# Side-chain swaps in a nanobody against a response regulator

The target is the response regulator receiver and SARP domain protein from Salisediminibacterium selenitireducens.

Target sequence: MRVMVVDDEILAISYMKKLVSRISAVTLVLGFDRGETALSYLEKEAVDLILLDIQMPEINGVVMAEKVNRLYPGIAVIFVTANRDCPIDDLETNVVDCLIKPVRFEHLCKTVEKYMSRNSGVR

Starting nanobody, numbered sequentially along the chain: QVQLVESGGGLVQAEGSLRLSCLVSGDISSNSLLGWYRQAPGKQREFVARILWDGGTRYADSVRGRFTISKDNSKKTLYLQMGSLQPEDTAVYYCRLIQYNSYWGQGTQVTVSS

Predicted starting complex, target first:
């Protein structure tokens, strides 16, 4: 499973990459500090899952998730946010769950297992 | 400072049509999403349709094939063409803009009589 982390805070990327790397099903972890750079990468390379911050300066994570859903419908999204109000009801198709910062490994594992049970054998 | 103003609501008979408009005052980012939501009395607000800056659209299953979302970037106006209206479509319809922040209009009432 190939995972992309998108967050405008470099320390948040580093933290999440360390947690994701502990998951045995993960074969690749990439970090991007800008949503536009992450979208450009997806034009050339595939991933299975995106861990996506909502509040980013150039593109809101909700807008990015909608673009991913339209262009790459096989890619799942998990929001990672400091806000307790997760907009999962606004995004019904490719958003699996929402994790509140700081993310614990056990919660990340449960959320990834939820994704894998929904999309097993395809990605 | 972005403001959204909906118009075009009203009373219409079942199987009729309406076109809603939403005028955006202020700047719209090329990394934006515009959408329509609705809220019937006693129910939670629900998604109807949305359009990305590049024109990509998505619809709720309950309106797919009956409603069409569109926009005119030069007029800063979002549209919802509603056809084959049913009493279940009766609600207050809200315009929404998502860019760095999320903005809502004040709503316009649509009432579909049988």

All structures and binding outcomes here are predictions from modelled interfaces, not measurements.

## CDR2, CDR3 and the target's helix

Calculations indicate that the first swap, p.Leu52Val in CDR2, disfavors complex formation relative to the starting design. Leu52 rests against the target's Glu66, Lys67 and Arg70, while the valine mutant cannot be placed reliably. Valine may be too short to reach their greasy stems.

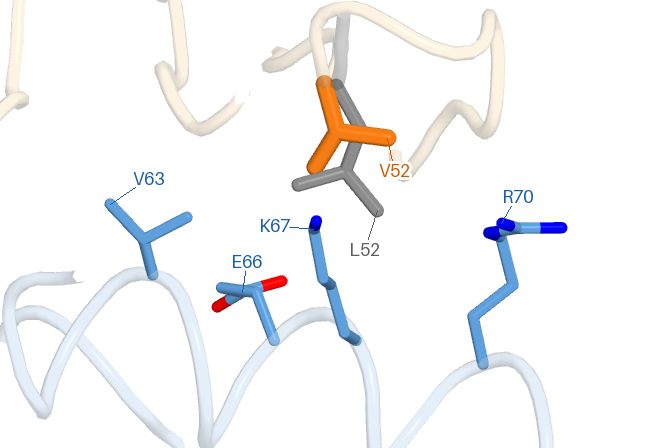
The p.Leu52Val mutant laid onto the earlier pose near target Glu66, Lys67 and Arg70, with the old side chain gray, the new one orange and target residues blue. The close-ups each come from a single predicted structure, whose polar contacts are dashed; only those that persist from model to model count as bonds in the text.

The binder with p.Arg50His, also in CDR2, is predicted to outbind the starting design. Arg50 forms a salt bridge with target Glu66 and a hydrogen bond to the backbone of target Asp90. Histidine gives these up, but still lies against Glu66 and hydrogen-bonds to it, so a compact polar ring may simply fit better. This mutant becomes the working design.

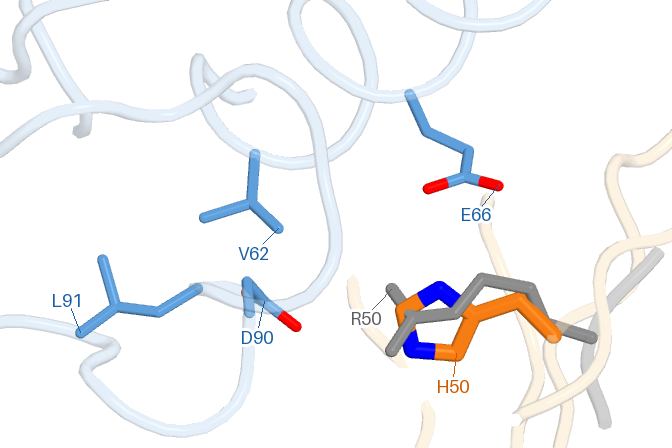
The p.Arg50His swap with target Glu66 and Asp90.

Following p.Ile98Leu in CDR3, the nanobody is expected to bind more weakly than the working design. Either isomer touches the target's Asn60, Val62 and Val63, but framework Phe47 loses its contact with target Glu92. The different branching perhaps shifts how the binder sits, and Ile98 stays.

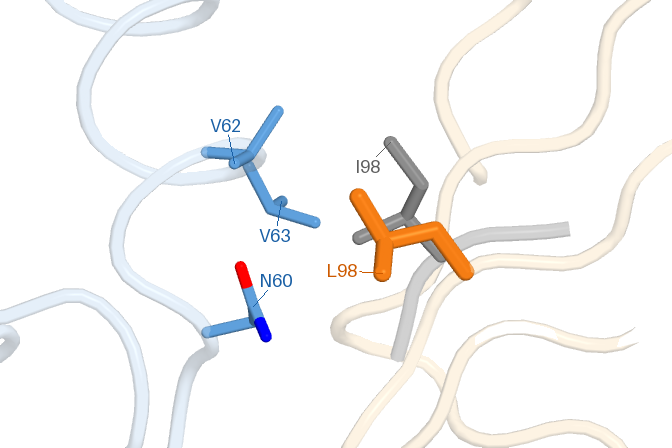
The p.Ile98Leu swap with target Asn60, Val62 and Val63.

The modelled affinity of p.Gly56Asn in CDR2 comes out behind the working design. Gly56 only grazes target Arg70, whereas asparagine settles against it. The contacts don't explain the loss, though the loop may miss glycine's backbone freedom.

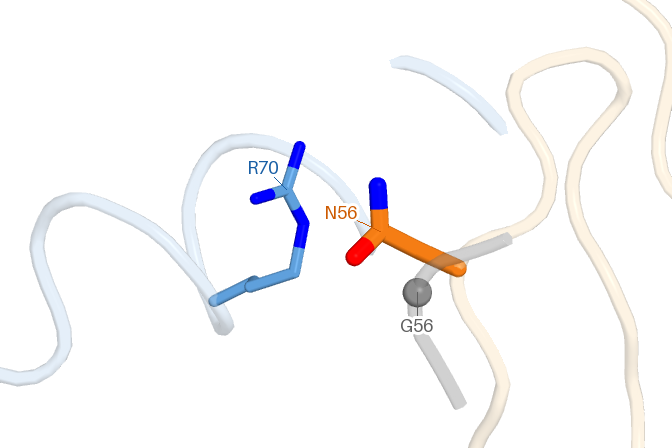
The p.Gly56Asn swap with target Arg70.

In the model, p.Arg58Met in CDR2 renders the binder far less sticky than the working design. Arg58 lies against target Glu66 and forms a salt bridge with it, while the mutant has no dependable docking position. Methionine is long and flexible too, which points to the missing charged tip as the likely problem.

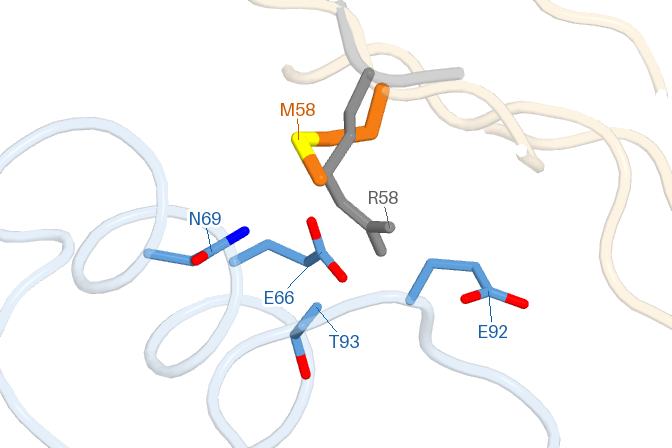
The p.Arg58Met swap with target Glu66, Asn69, Glu92 and Thr93.

Carrying p.Leu52Tyr, the predicted complex appears far less stable than the working design. Leu52 now touches target Glu66 and Lys67, and tyrosine leaves the binding geometry uncertain. With both a smaller and a larger residue faring worse, this spot seems sized for leucine.

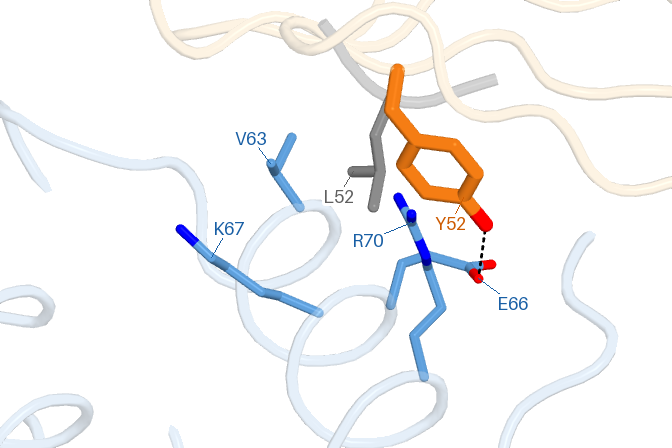
The p.Leu52Tyr swap with target Val63, Glu66, Lys67 and Arg70.

Calculations indicate that p.Gly56Trp favors complex formation over the working design. Tryptophan turns glycine's glancing contact with target Arg70 into real packing, although the binder's Leu52 loses touch with target Lys67. A broad aromatic ring is a good partner for arginine, and it plausibly offers the surface and cation–π attraction that asparagine cannot. Trp56 joins His50 in the working design.

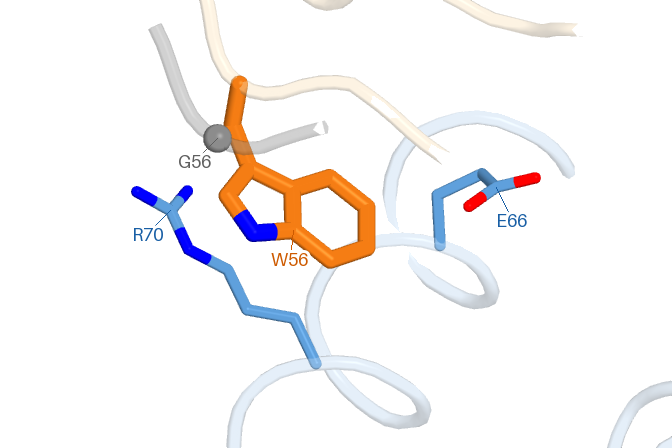
The p.Gly56Trp swap with target Glu66 and Arg70.

## CDR3 and CDR1

The binder with p.Gln99Tyr in CDR3 is predicted to underperform the working design. Both residues hydrogen-bond to target Asn60 through their backbone. The ring thus adds no new target contact, and the cause of the drop is unclear.

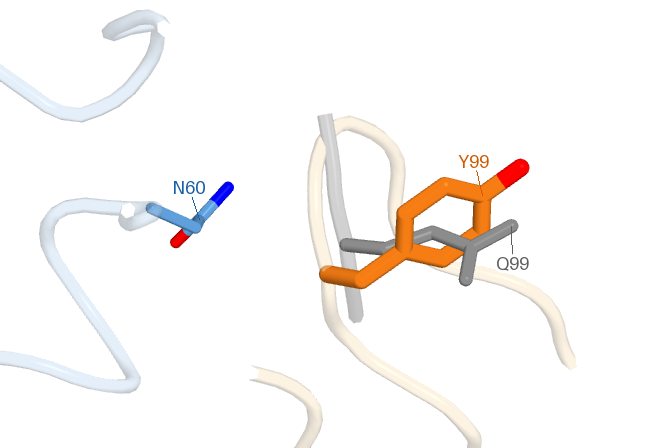
The p.Gln99Tyr swap with target Asn60.

Following p.Leu33Met in CDR1, the nanobody is expected to bind about as strongly as before. Leu33 sits against target Val63 and Glu66, and methionine keeps only the Glu66 contact. Another medium-sized hydrophobic residue seems tolerable, but with no clear gain the working design keeps leucine.

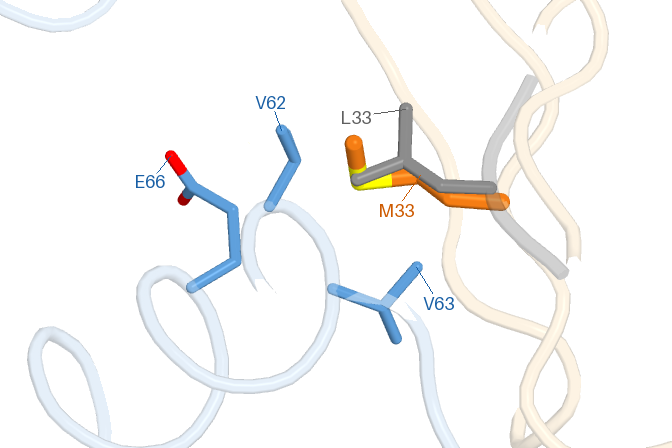
The p.Leu33Met swap with target Val62, Val63 and Glu66.

The modelled affinity of p.Ile98Leu, now tested with Trp56 present, comes out far behind the working design. Both isomers touch target Asn60 and Val62, but the binder's Asn101 loses its hydrogen bond to target Gln55. Again the visible damage lies elsewhere, suggesting that isoleucine's shape helps position the rest of the interface.

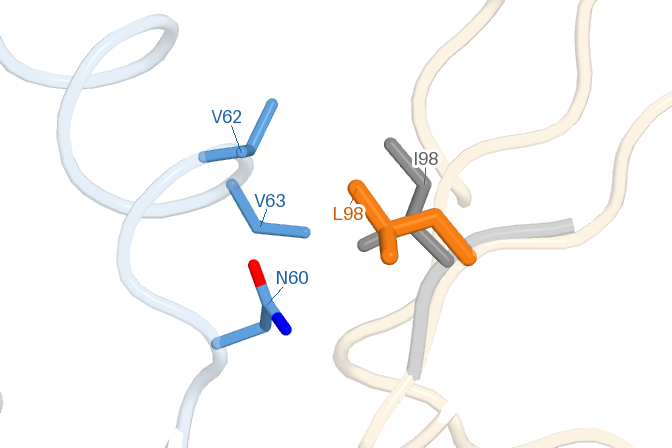
The p.Ile98Leu swap with target Asn60, Val62 and Val63.

In the model, p.Arg96Leu in CDR3 makes the binder stickier than the working design. Arg96 began with a salt bridge to target Asp90, but by now it merely brushes target Pro87. Leucine makes no consistent target contact, so the benefit is presumably indirect, perhaps from removing a charge that has lost its partner. Leu96 is carried forward with His50 and Trp56.

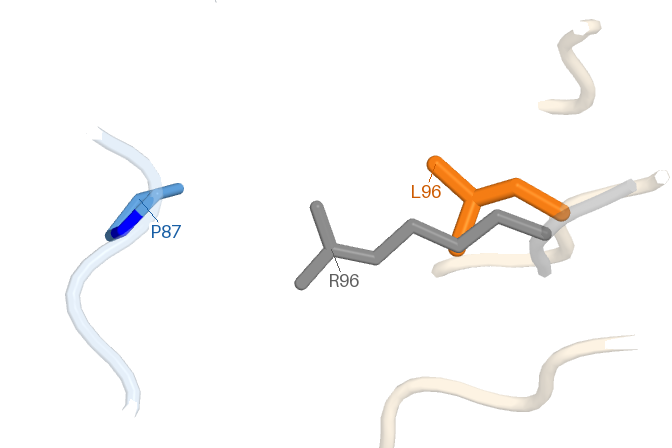
The p.Arg96Leu swap with target Pro87.

## Around the target's Glu66 and Arg70

Carrying p.Arg58His, the predicted complex appears less stable than the working design. Arg58 now forms salt bridges with target Glu66 and Asp90. Histidine hydrogen-bonds to Glu66 and touches it and target Thr93, but the bridges disappear, as does the contact between binder Phe47 and Asp90. Together with the methionine result, this suggests that the position needs a positive charge with reach.

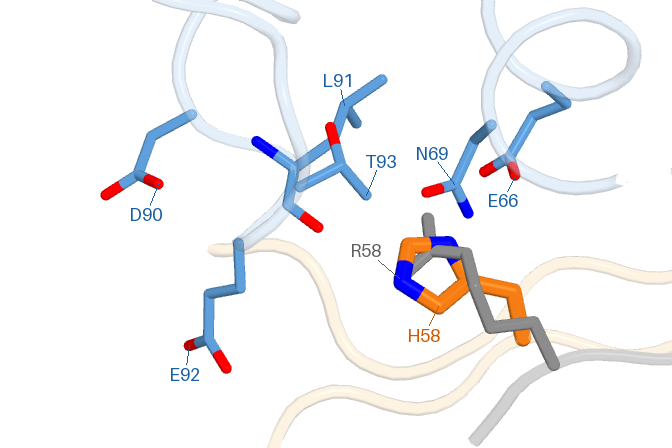
The p.Arg58His swap with target Glu66, Asp90 and Thr93.

Calculations indicate that p.Trp56Asn disfavors complex formation relative to the working design. Both side chains lie against target Arg70, yet asparagine has now lost to glycine and tryptophan alike. Reaching Arg70 is apparently not enough, and the large ring probably supplies the benefit.

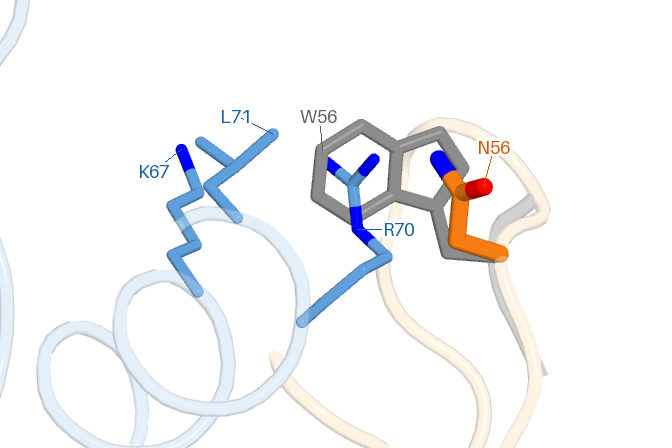
The p.Trp56Asn swap with target Lys67, Arg70 and Leu71.

The binder with p.Leu33Arg is predicted to fall far short of the working design. Leucine covers target Val63 and Glu66, while the arginine mutant yields no trustworthy arrangement. The nearby glutamate might look inviting, but burying a long, charged side chain beside a valine is probably too costly.

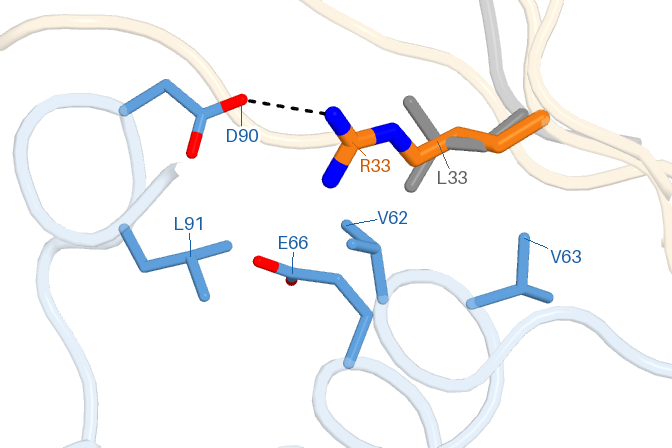
The p.Leu33Arg swap with target Val62, Val63 and Glu66.

Following p.Leu33Glu, the nanobody is expected to bind far more weakly than the working design. The model again cannot settle on a placement to replace the one in which leucine meets target Val63 and Glu66. Repulsion from Glu66 may contribute, but since either charge does badly and methionine is tolerated, the simpler inference is that this site prefers a hydrophobic residue.

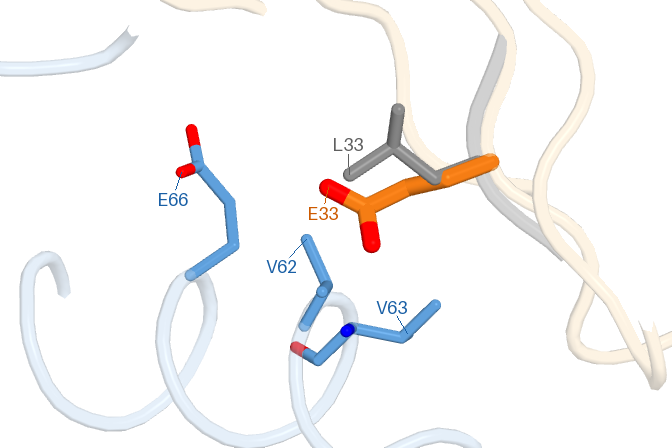
The p.Leu33Glu mutant laid onto the earlier pose near target Val62, Val63 and Glu66.

The modelled affinity of the reversion p.His50Arg comes out far behind the working design. Arginine trades histidine's hydrogen bond and snug contact with target Glu66 for salt bridges to Glu66 and target Asp90, and it also leans on Asp90. These attractive contacts don't explain the result. One possibility is that it competes with the binder's Arg58 for the same acids, so His50 stays.

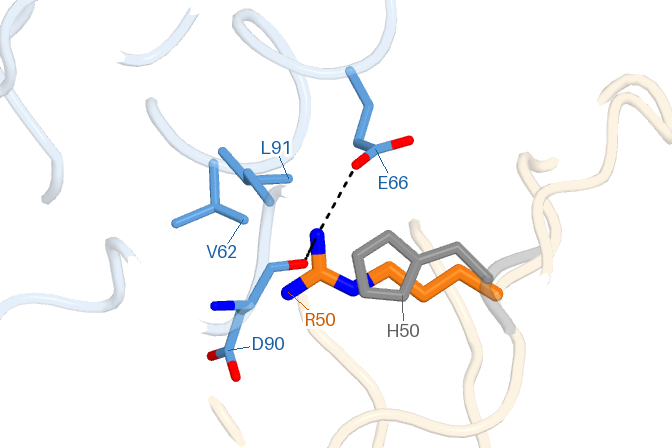
The p.His50Arg swap with target Glu66 and Asp90.

## The whole interface

The best design combines p.Arg50His, p.Gly56Trp and p.Arg96Leu. It is predicted to bind far better than the start, with moderate confidence in the modelled interface.

Final nanobody: QVQLVESGGGLVQAEGSLRLSCLVSGDISSNSLLGWYRQAPGKQREFVAHILWDGWTRYADSVRGRFTISKDNSKKTLYLQMGSLQPEDTAVYYCLLIQYNSYWGQGTQVTVSS

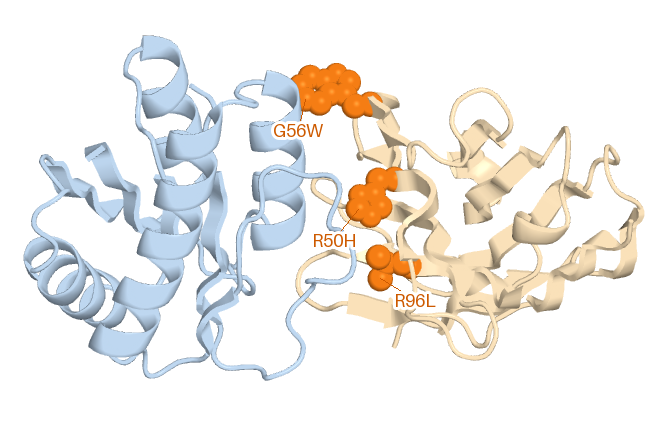
The final complex, with the target pale blue, the binder pale orange and side chains that differ from the start as orange spheres.

The predictions favor a binder that gives the target's helix a distinct partner at each spot. Target Glu66 prefers compact, hydrogen-bonding His50 alongside long, positive Arg58, which also reaches target Asp90. Target Arg70 prefers the aromatic face of Trp56. Around target Val62 and Val63, the models favor hydrophobic residues of the right shape: isoleucine at binder position 98 and leucine or methionine at 33.

The binder's Gln99, Tyr100 and Asn101 hold the target loop from Gln55 to Asn60, largely through hydrogen bonds, and framework Arg45 pairs with target Asp89. Of these binder residues, only Gln99 is tested, and it beats tyrosine. Leucine is also preferred at binder positions 52 and 96, although neither is among the final design's main contacts.

The predictions argue against a charge at binder position 33, arginine at 50 or 96, valine or tyrosine at 52, asparagine at 56, leucine at 98, and giving up Arg58. Although the target offers several acids, the models favor a well-placed positive charge over crowding them with arginines.